The target is an HTH MerR-type domain-containing protein from Enterococcus silesiacus. The site is a mostly helical surface where aromatic and aliphatic side chains lie among charged ones.

Target sequence: MVEGQAKIEIKKEKKMSYSLDEVSRLTKLTKSSIRYYDTHNIITIKRSDKGYREFSEDDLVVLHYIAFMKKSKFTLKEIAIIVKALYRDDYEDSTMAIQRQLQLKLIDLKAQFISLQKNILLIETIQPSINKVRTPKDEREILDRISELMSD

The starting design is a 90-residue minibinder with two helices and a long acidic tail: MSFDISDEDREEFLLKILRAIIVMFLGILAFKRMRNSGLSPETKKAIRAAALKLAQALLDLLDSASSDDDDDEDEEEEEEDADDDDDDDD

All structures and binding outcomes here are computed, and none is measured. Every mutation is in the binder. Each mutant is built on, and compared with, the working design, meaning the best one so far.

## Mutant 1: Phe25Leu

Phe25Leu gives a much worse predicted binder. Phe25, on the first helix, nests among the target's Phe74, Ile82, Ile98, Gln101 and Leu102. With leucine, no reliable complex emerges. Leucine is hydrophobic too, so the likely problem is losing the ring's size and flat packing surface.

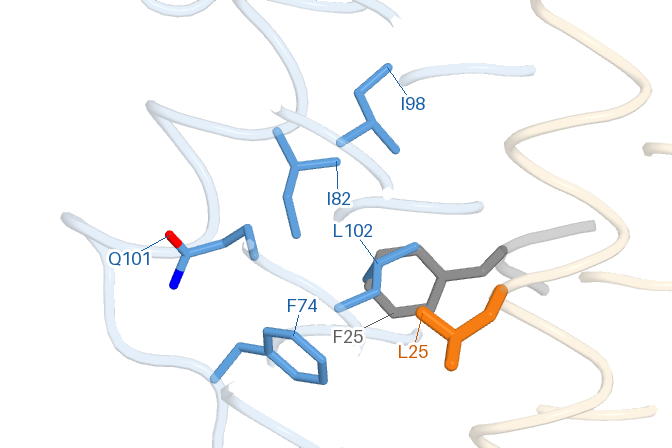
Phe25Leu beside target Phe74, Ile82, Ile98 and Leu102, with the old side chain gray, the new one orange and target residues blue. These views use one predicted model apiece and draw its polar contacts as dashes; the text follows the consensus of the predictions, so the two can differ.

## Mutant 2: Phe31Tyr

Were the binder to take on Phe31Tyr, the predicted result would be weaker binding. Tyrosine keeps this first-helix position against the target's Asp58, Val61 and Leu86 and adds a hydrogen bond to Asp58. But the binder shifts, and its Phe25 leaves the target's Phe74 and Ile82. Accommodating the hydroxyl may cost more in packing than the bond repays.

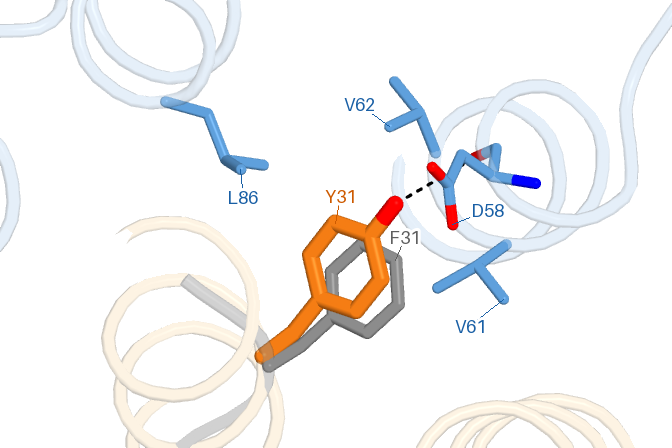
Phe31Tyr with target Asp58, Val61, Val62 and Leu86.

## Mutant 3: Phe25Leu, Glu75Pro, Glu79Asp

Introducing Phe25Leu, Glu75Pro and Glu79Asp sharply lowers predicted affinity, and the binder's placement becomes uncertain. Both glutamates are in the tail and only graze the target. Phe25Leu does comparable damage alone, so this tells us little about the tail mutations.

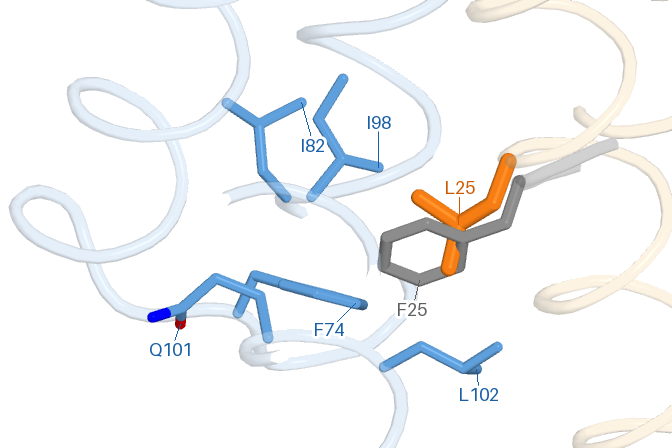
Phe25Leu with target Phe74, Ile82, Ile98 and Leu102.

## Mutant 4: Ile28Met

Ile28Met is computed to be unfavorable. Ile28, a turn along from Phe25, rests on the target's Tyr65, Leu86 and Ile98. Methionine trades Ile98 for Ile82, the binder moves, and its Phe25 loses the target's Gln101. A compact, branched side chain may hold this spot better than a long, flexible one.

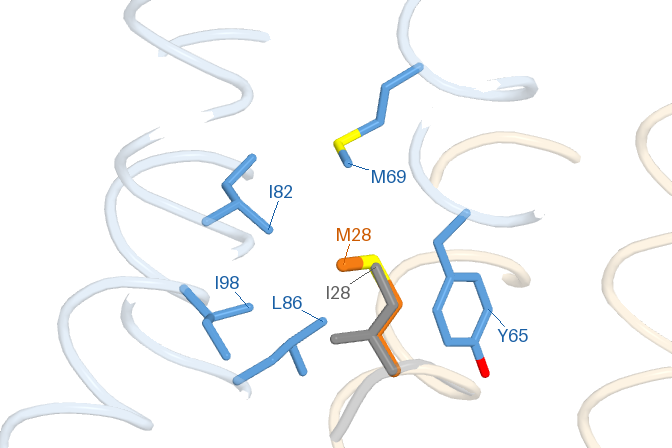
Ile28Met with target Tyr65, Ile82, Leu86 and Ile98.

## Mutant 5: Glu75Lys

Bearing Glu75Lys, the binder is predicted to bind about as strongly as before. The tail glutamate only brushes the target's Ser33, Tyr36 and Leu76, and lysine finds no lasting partner. The binder shifts, but this charge seems to matter little.

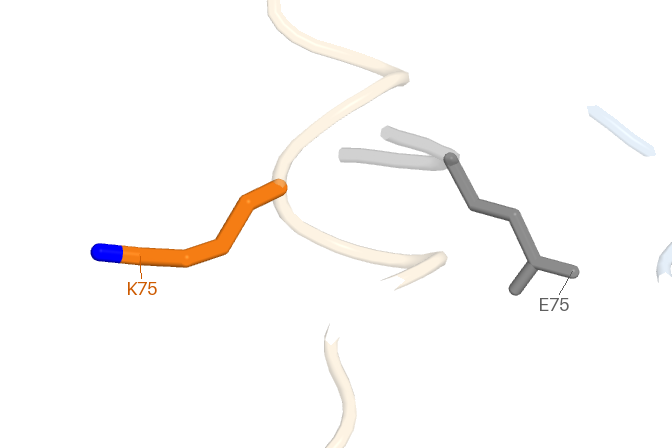
Glu75Lys, with the old binder laid onto the new pose and no target residue near enough to draw.

## Mutant 6: Arg10Gln, Phe25Leu, Leu29Ile

The model suggests that Arg10Gln, Phe25Leu and Leu29Ile together leave affinity far lower. Before mutation, Arg10 lies against the target's Ile120 and Leu29 against its Ile98. Afterward there is no dependable structure to inspect. Phe25Leu could account for that, leaving the other two unresolved.

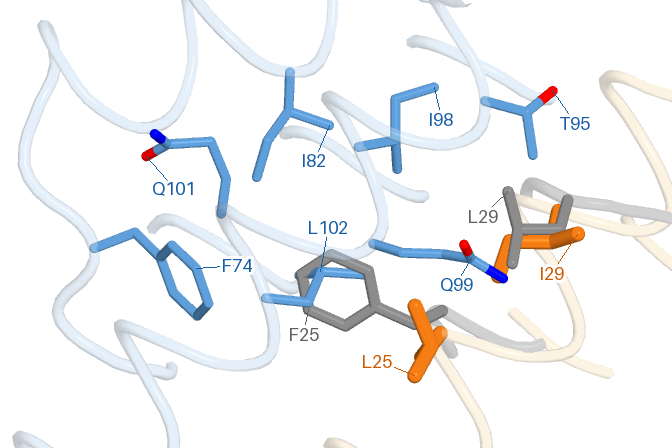
Phe25Leu and Leu29Ile with target Phe74, Ile82, Ile98 and Leu102.

## Mutant 7: Leu18Val, Arg48Phe, Asp69Leu

Leu18Val, Arg48Phe and Asp69Leu make a far poorer predicted binder, with no settled binding mode. Leu18 touches the target's Leu106 and Leu109, while Arg48, on the second helix, forms a salt bridge with the target's Asp58. Asp69 has no regular partner. Shortening the leucine and removing a positive charge from an acidic patch are both plausible causes, but they cannot be separated.

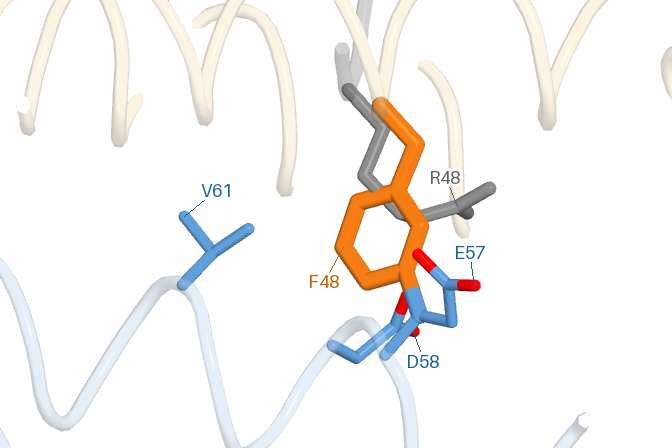
Arg48Phe with target Glu57, Asp58 and Val61.

## Mutant 8: Leu59Lys

With Leu59Lys, the expected result is a loss of binding strength. Leu59, on the second helix, covers the target's His64, Ala67, Phe68 and Lys71. Lysine keeps only Ala67 and hydrogen-bonds to the backbone of the target's Thr27 as the binder shifts. A positive charge probably suits this partly hydrophobic patch poorly, especially with the target's Lys28 and Lys71 nearby.

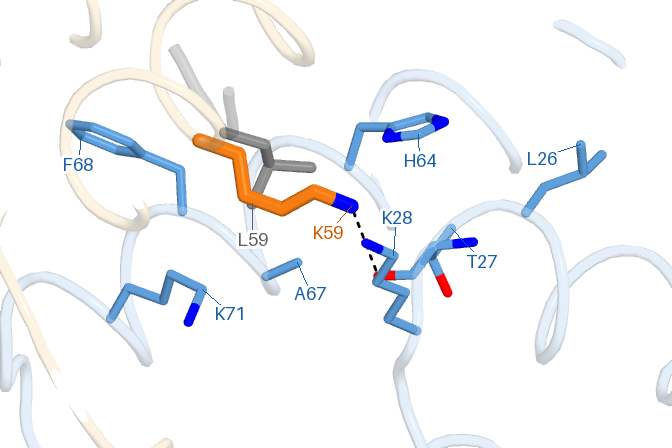
Leu59Lys with target Thr27, His64, Ala67, Phe68 and Lys71.

## Mutant 9: Gly27Asn

Introducing Gly27Asn greatly increases predicted affinity. Glycine, on the first helix, hardly reaches the target's Tyr65. Asparagine packs against it and hydrogen-bonds to it through both side chain and backbone. The binder resettles, giving up some contacts while its Phe31 gains the target's Val62 and Tyr65. The amide seems to fill an empty space while giving the tyrosine a polar partner. This mutant becomes the working design.

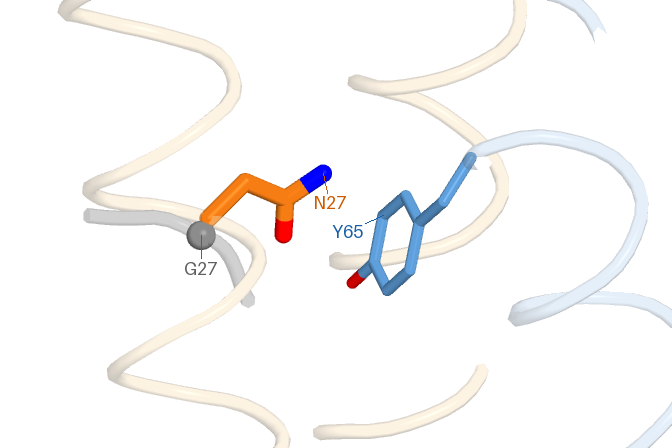
Gly27Asn with target Tyr65.

## Mutant 10: Asp4Leu

Asp4Leu has essentially no predicted effect. Position 4 is in the binder's N-terminal loop, where neither side chain stays in touch with the target, so the added hydrophobic surface has nothing to cover. The working design keeps Asp4.

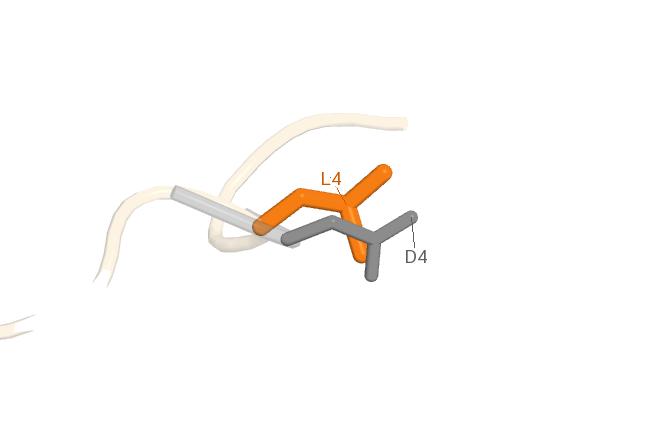
Asp4Leu, with no target residue close enough to draw.

## Mutant 11: Ile21Lys, Phe31Asn, Asp70Glu

Carrying Ile21Lys, Phe31Asn and Asp70Glu, the binder is expected to bind far less strongly, and it has no trustworthy placement. In the working design, Ile21 meets the target's Phe68 and Ser72, Phe31 meets its Asp58, Val61, Val62 and Tyr65, and Asp70 is free. Making the packed hydrophobic positions polar is the likely cause, though no mutation is isolated.

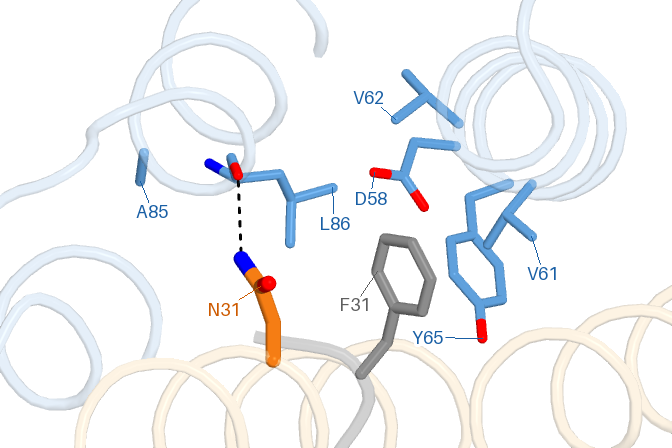
Phe31Asn with target Asp58, Val61, Val62 and Tyr65.

## Mutant 12: Asp85Arg

The model suggests that Asp85Arg leaves affinity about where it was. The tail aspartate skims the target's Arg35, whereas arginine lies on its Tyr52, and the binder's Asp86 gains a salt bridge to the target's Arg53. These contacts may add little because such a tail is probably mobile. The mutation is not kept.

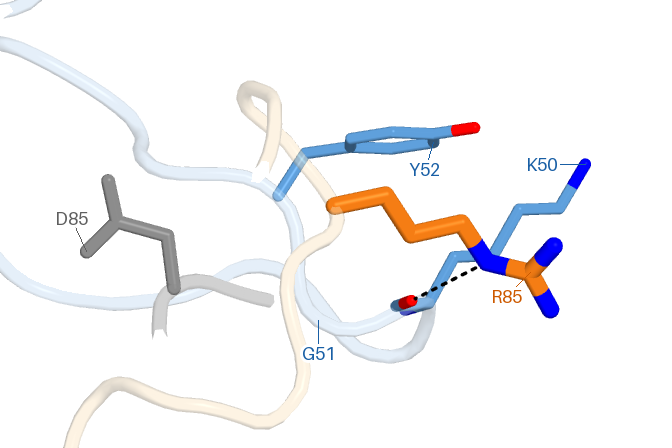
Asp85Arg with target Lys50, Gly51 and Tyr52, the old binder laid onto the new pose.

## Mutant 13: Asp81Asn

Asp81Asn brings no real change in predicted binding. A faint tail contact with the target's Thr39 disappears, and the binder's Glu75 gains a hydrogen bond to the target's Ser33. Neither seems to count for much, and the working design stays as it is.

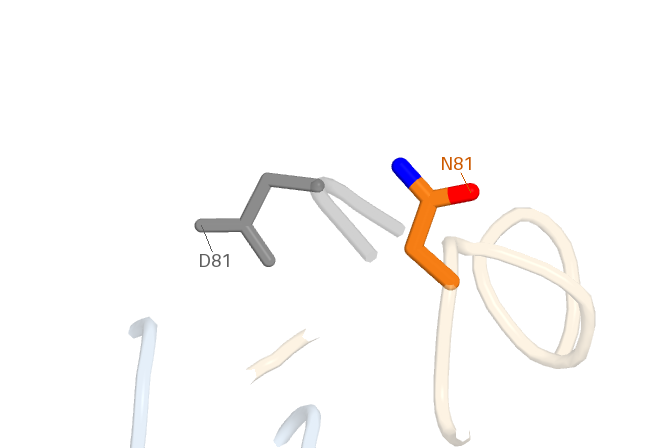
Asp81Asn, with the old binder laid onto the new pose and no target residue within drawing range.

## Mutant 14: Asp4Leu, Met24Leu, Asp85Arg

If the binder takes on Asp4Leu, Met24Leu and Asp85Arg, predicted binding improves. Leu24, on the first helix, lies against the target's Tyr65 and Phe68 just as methionine does, while Leu4 and Arg85 have no stable partners. Leucine favors helices and is less flexible than methionine, which could help. The other two are neutral singly, but Met24Leu is never tested alone, and the contacts do not explain the gain. All three join Asn27 in the working design.

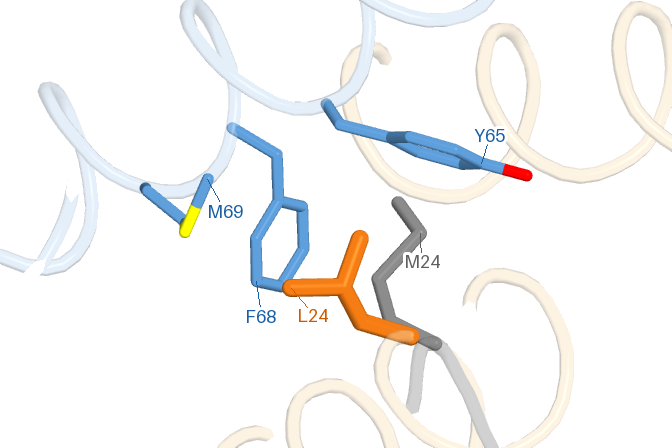
Met24Leu with target Tyr65, Phe68 and Met69.

## Mutant 15: Asp86Asn

Introducing Asp86Asn decreases predicted affinity. Neither residue makes a persistent contact from this tail position, so the contacts offer no explanation. Lost attraction to the target's basic residues is possible, but removing other tail charges has been harmless.

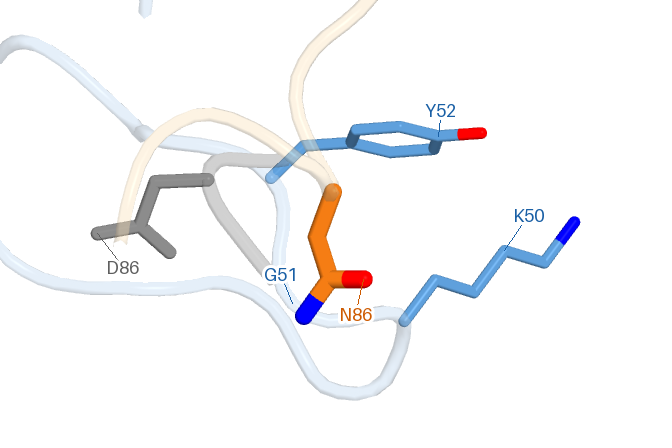
Asp86Asn with target Lys50, Gly51 and Tyr52, the old binder laid onto the new pose.

## Mutant 16: Leu18Glu, Phe25Leu, Asp86Asn

Leu18Glu, Phe25Leu and Asp86Asn are together strongly unfavorable in the prediction. Leu18 is by now marginal, and glutamate there gains a salt bridge to the target's Lys110. Leu25 touches the target's Ile98, Gln99 and Leu102 but misses Phe74 and Ile82, while Asn86 only grazes its Tyr52. Phe25Leu and Asp86Asn each hurt alone, and the new salt bridge does not rescue the combination.

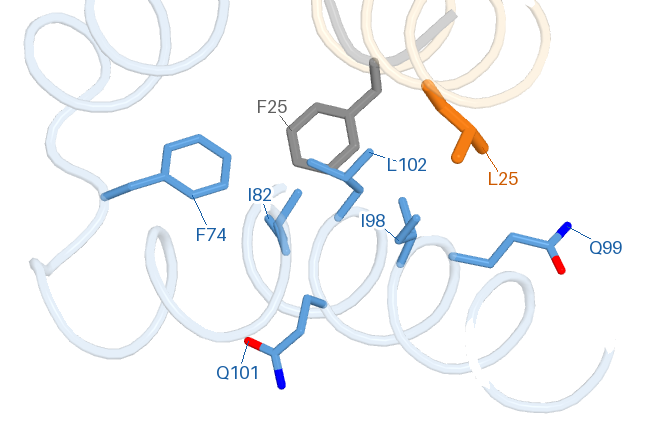
Phe25Leu with target Phe74, Ile82, Ile98, Gln99 and Leu102.

## Mutant 17: Phe25Leu, Ile28Met, Leu59Ile

With Phe25Leu, Ile28Met and Leu59Ile, modelled binding is much weaker. Leu25 reaches only the target's Gln99 and Leu102, and Met28 gains its Met69 but again loses Ile98. Ile59 spreads over the target's His64, Ala67, Phe68 and Lys71, where leucine now touches just Ala67. Any benefit from that is hidden by two mutations already seen to be costly.

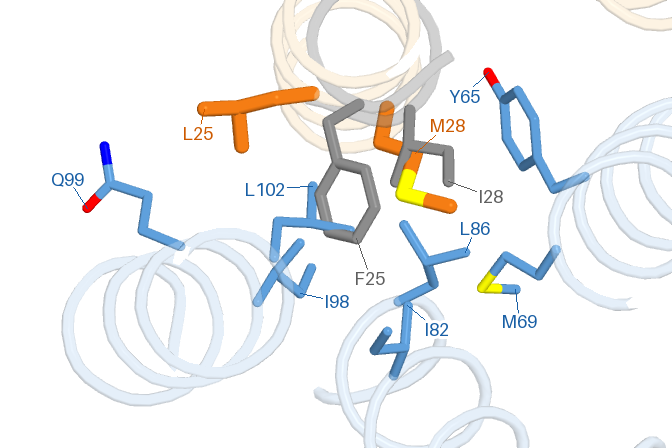
Ile28Met and Phe25Leu with target Tyr65, Met69, Ile82, Ile98 and Leu102.

## Mutant 18: Ile21Val, Phe25Tyr, Leu62His

The model suggests that Ile21Val, Phe25Tyr and Leu62His leave affinity roughly unchanged. Val21 keeps the target's Phe68 and Phe74 and adds Leu106 and Leu109. Tyr25 leaves the target's Phe74, Ile82 and Ile98, lying on Gln99 and Leu102 and hydrogen-bonding to Gln103. His62, on the second helix, keeps the target's Phe68 and Lys71 and adds a hydrogen bond to Ser72. An aromatic ring at 25 may matter more than its exact partners, though gains and losses could be cancelling. None of these is kept.

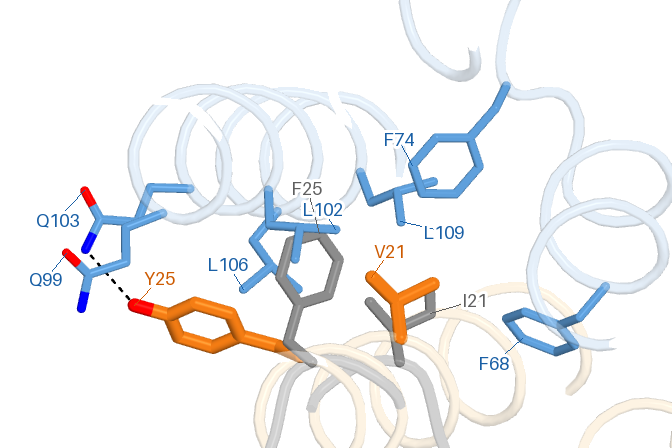
Ile21Val and Phe25Tyr with target Phe68, Phe74, Leu102, Gln103 and Leu106.

## The final design

The best design is mutant 14, carrying Asp4Leu, Met24Leu, Gly27Asn and Asp85Arg. It is predicted to bind far better than the start, with a confidently modelled interface.

Final sequence: MSFLISDEDREEFLLKILRAIIVLFLNILAFKRMRNSGLSPETKKAIRAAALKLAQALLDLLDSASSDDDDDEDEEEEEEDADDRDDDDD

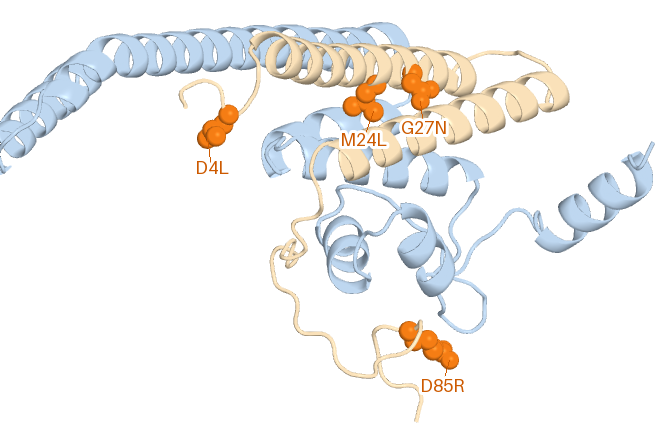
The whole final complex, with the target pale blue, the binder pale orange and side chains that differ from the start as orange spheres.

## What this target wants

The predictions favor a largely hydrophobic first helix, with an aromatic residue at binder position 25, isoleucine at 28 and phenylalanine at 31. Together these cover the target's Val61, Tyr65, Phe74, Ile82, Leu86, Ile98 and Leu102. Aliphatic residues at binder positions 21 and 24 meet the target's Phe68. The clearest gain comes from asparagine at 27, which packs on and hydrogen-bonds to the target's Tyr65.

On the second helix, leucine is favored over lysine at 59. Around the core, the binder's Arg35 and Arg48 pair with the target's Asp58, its Asp63 pairs with Lys28 and Lys71, and its Lys32 bonds to the target's backbone. These pairings look useful, though none is tested alone.

The predictions argue against leucine at 25, methionine at 28 and tyrosine at 31, and against giving up packing for an extra hydrogen bond. The binder's ends mostly tolerate change, although aspartate is preferred to asparagine at 86.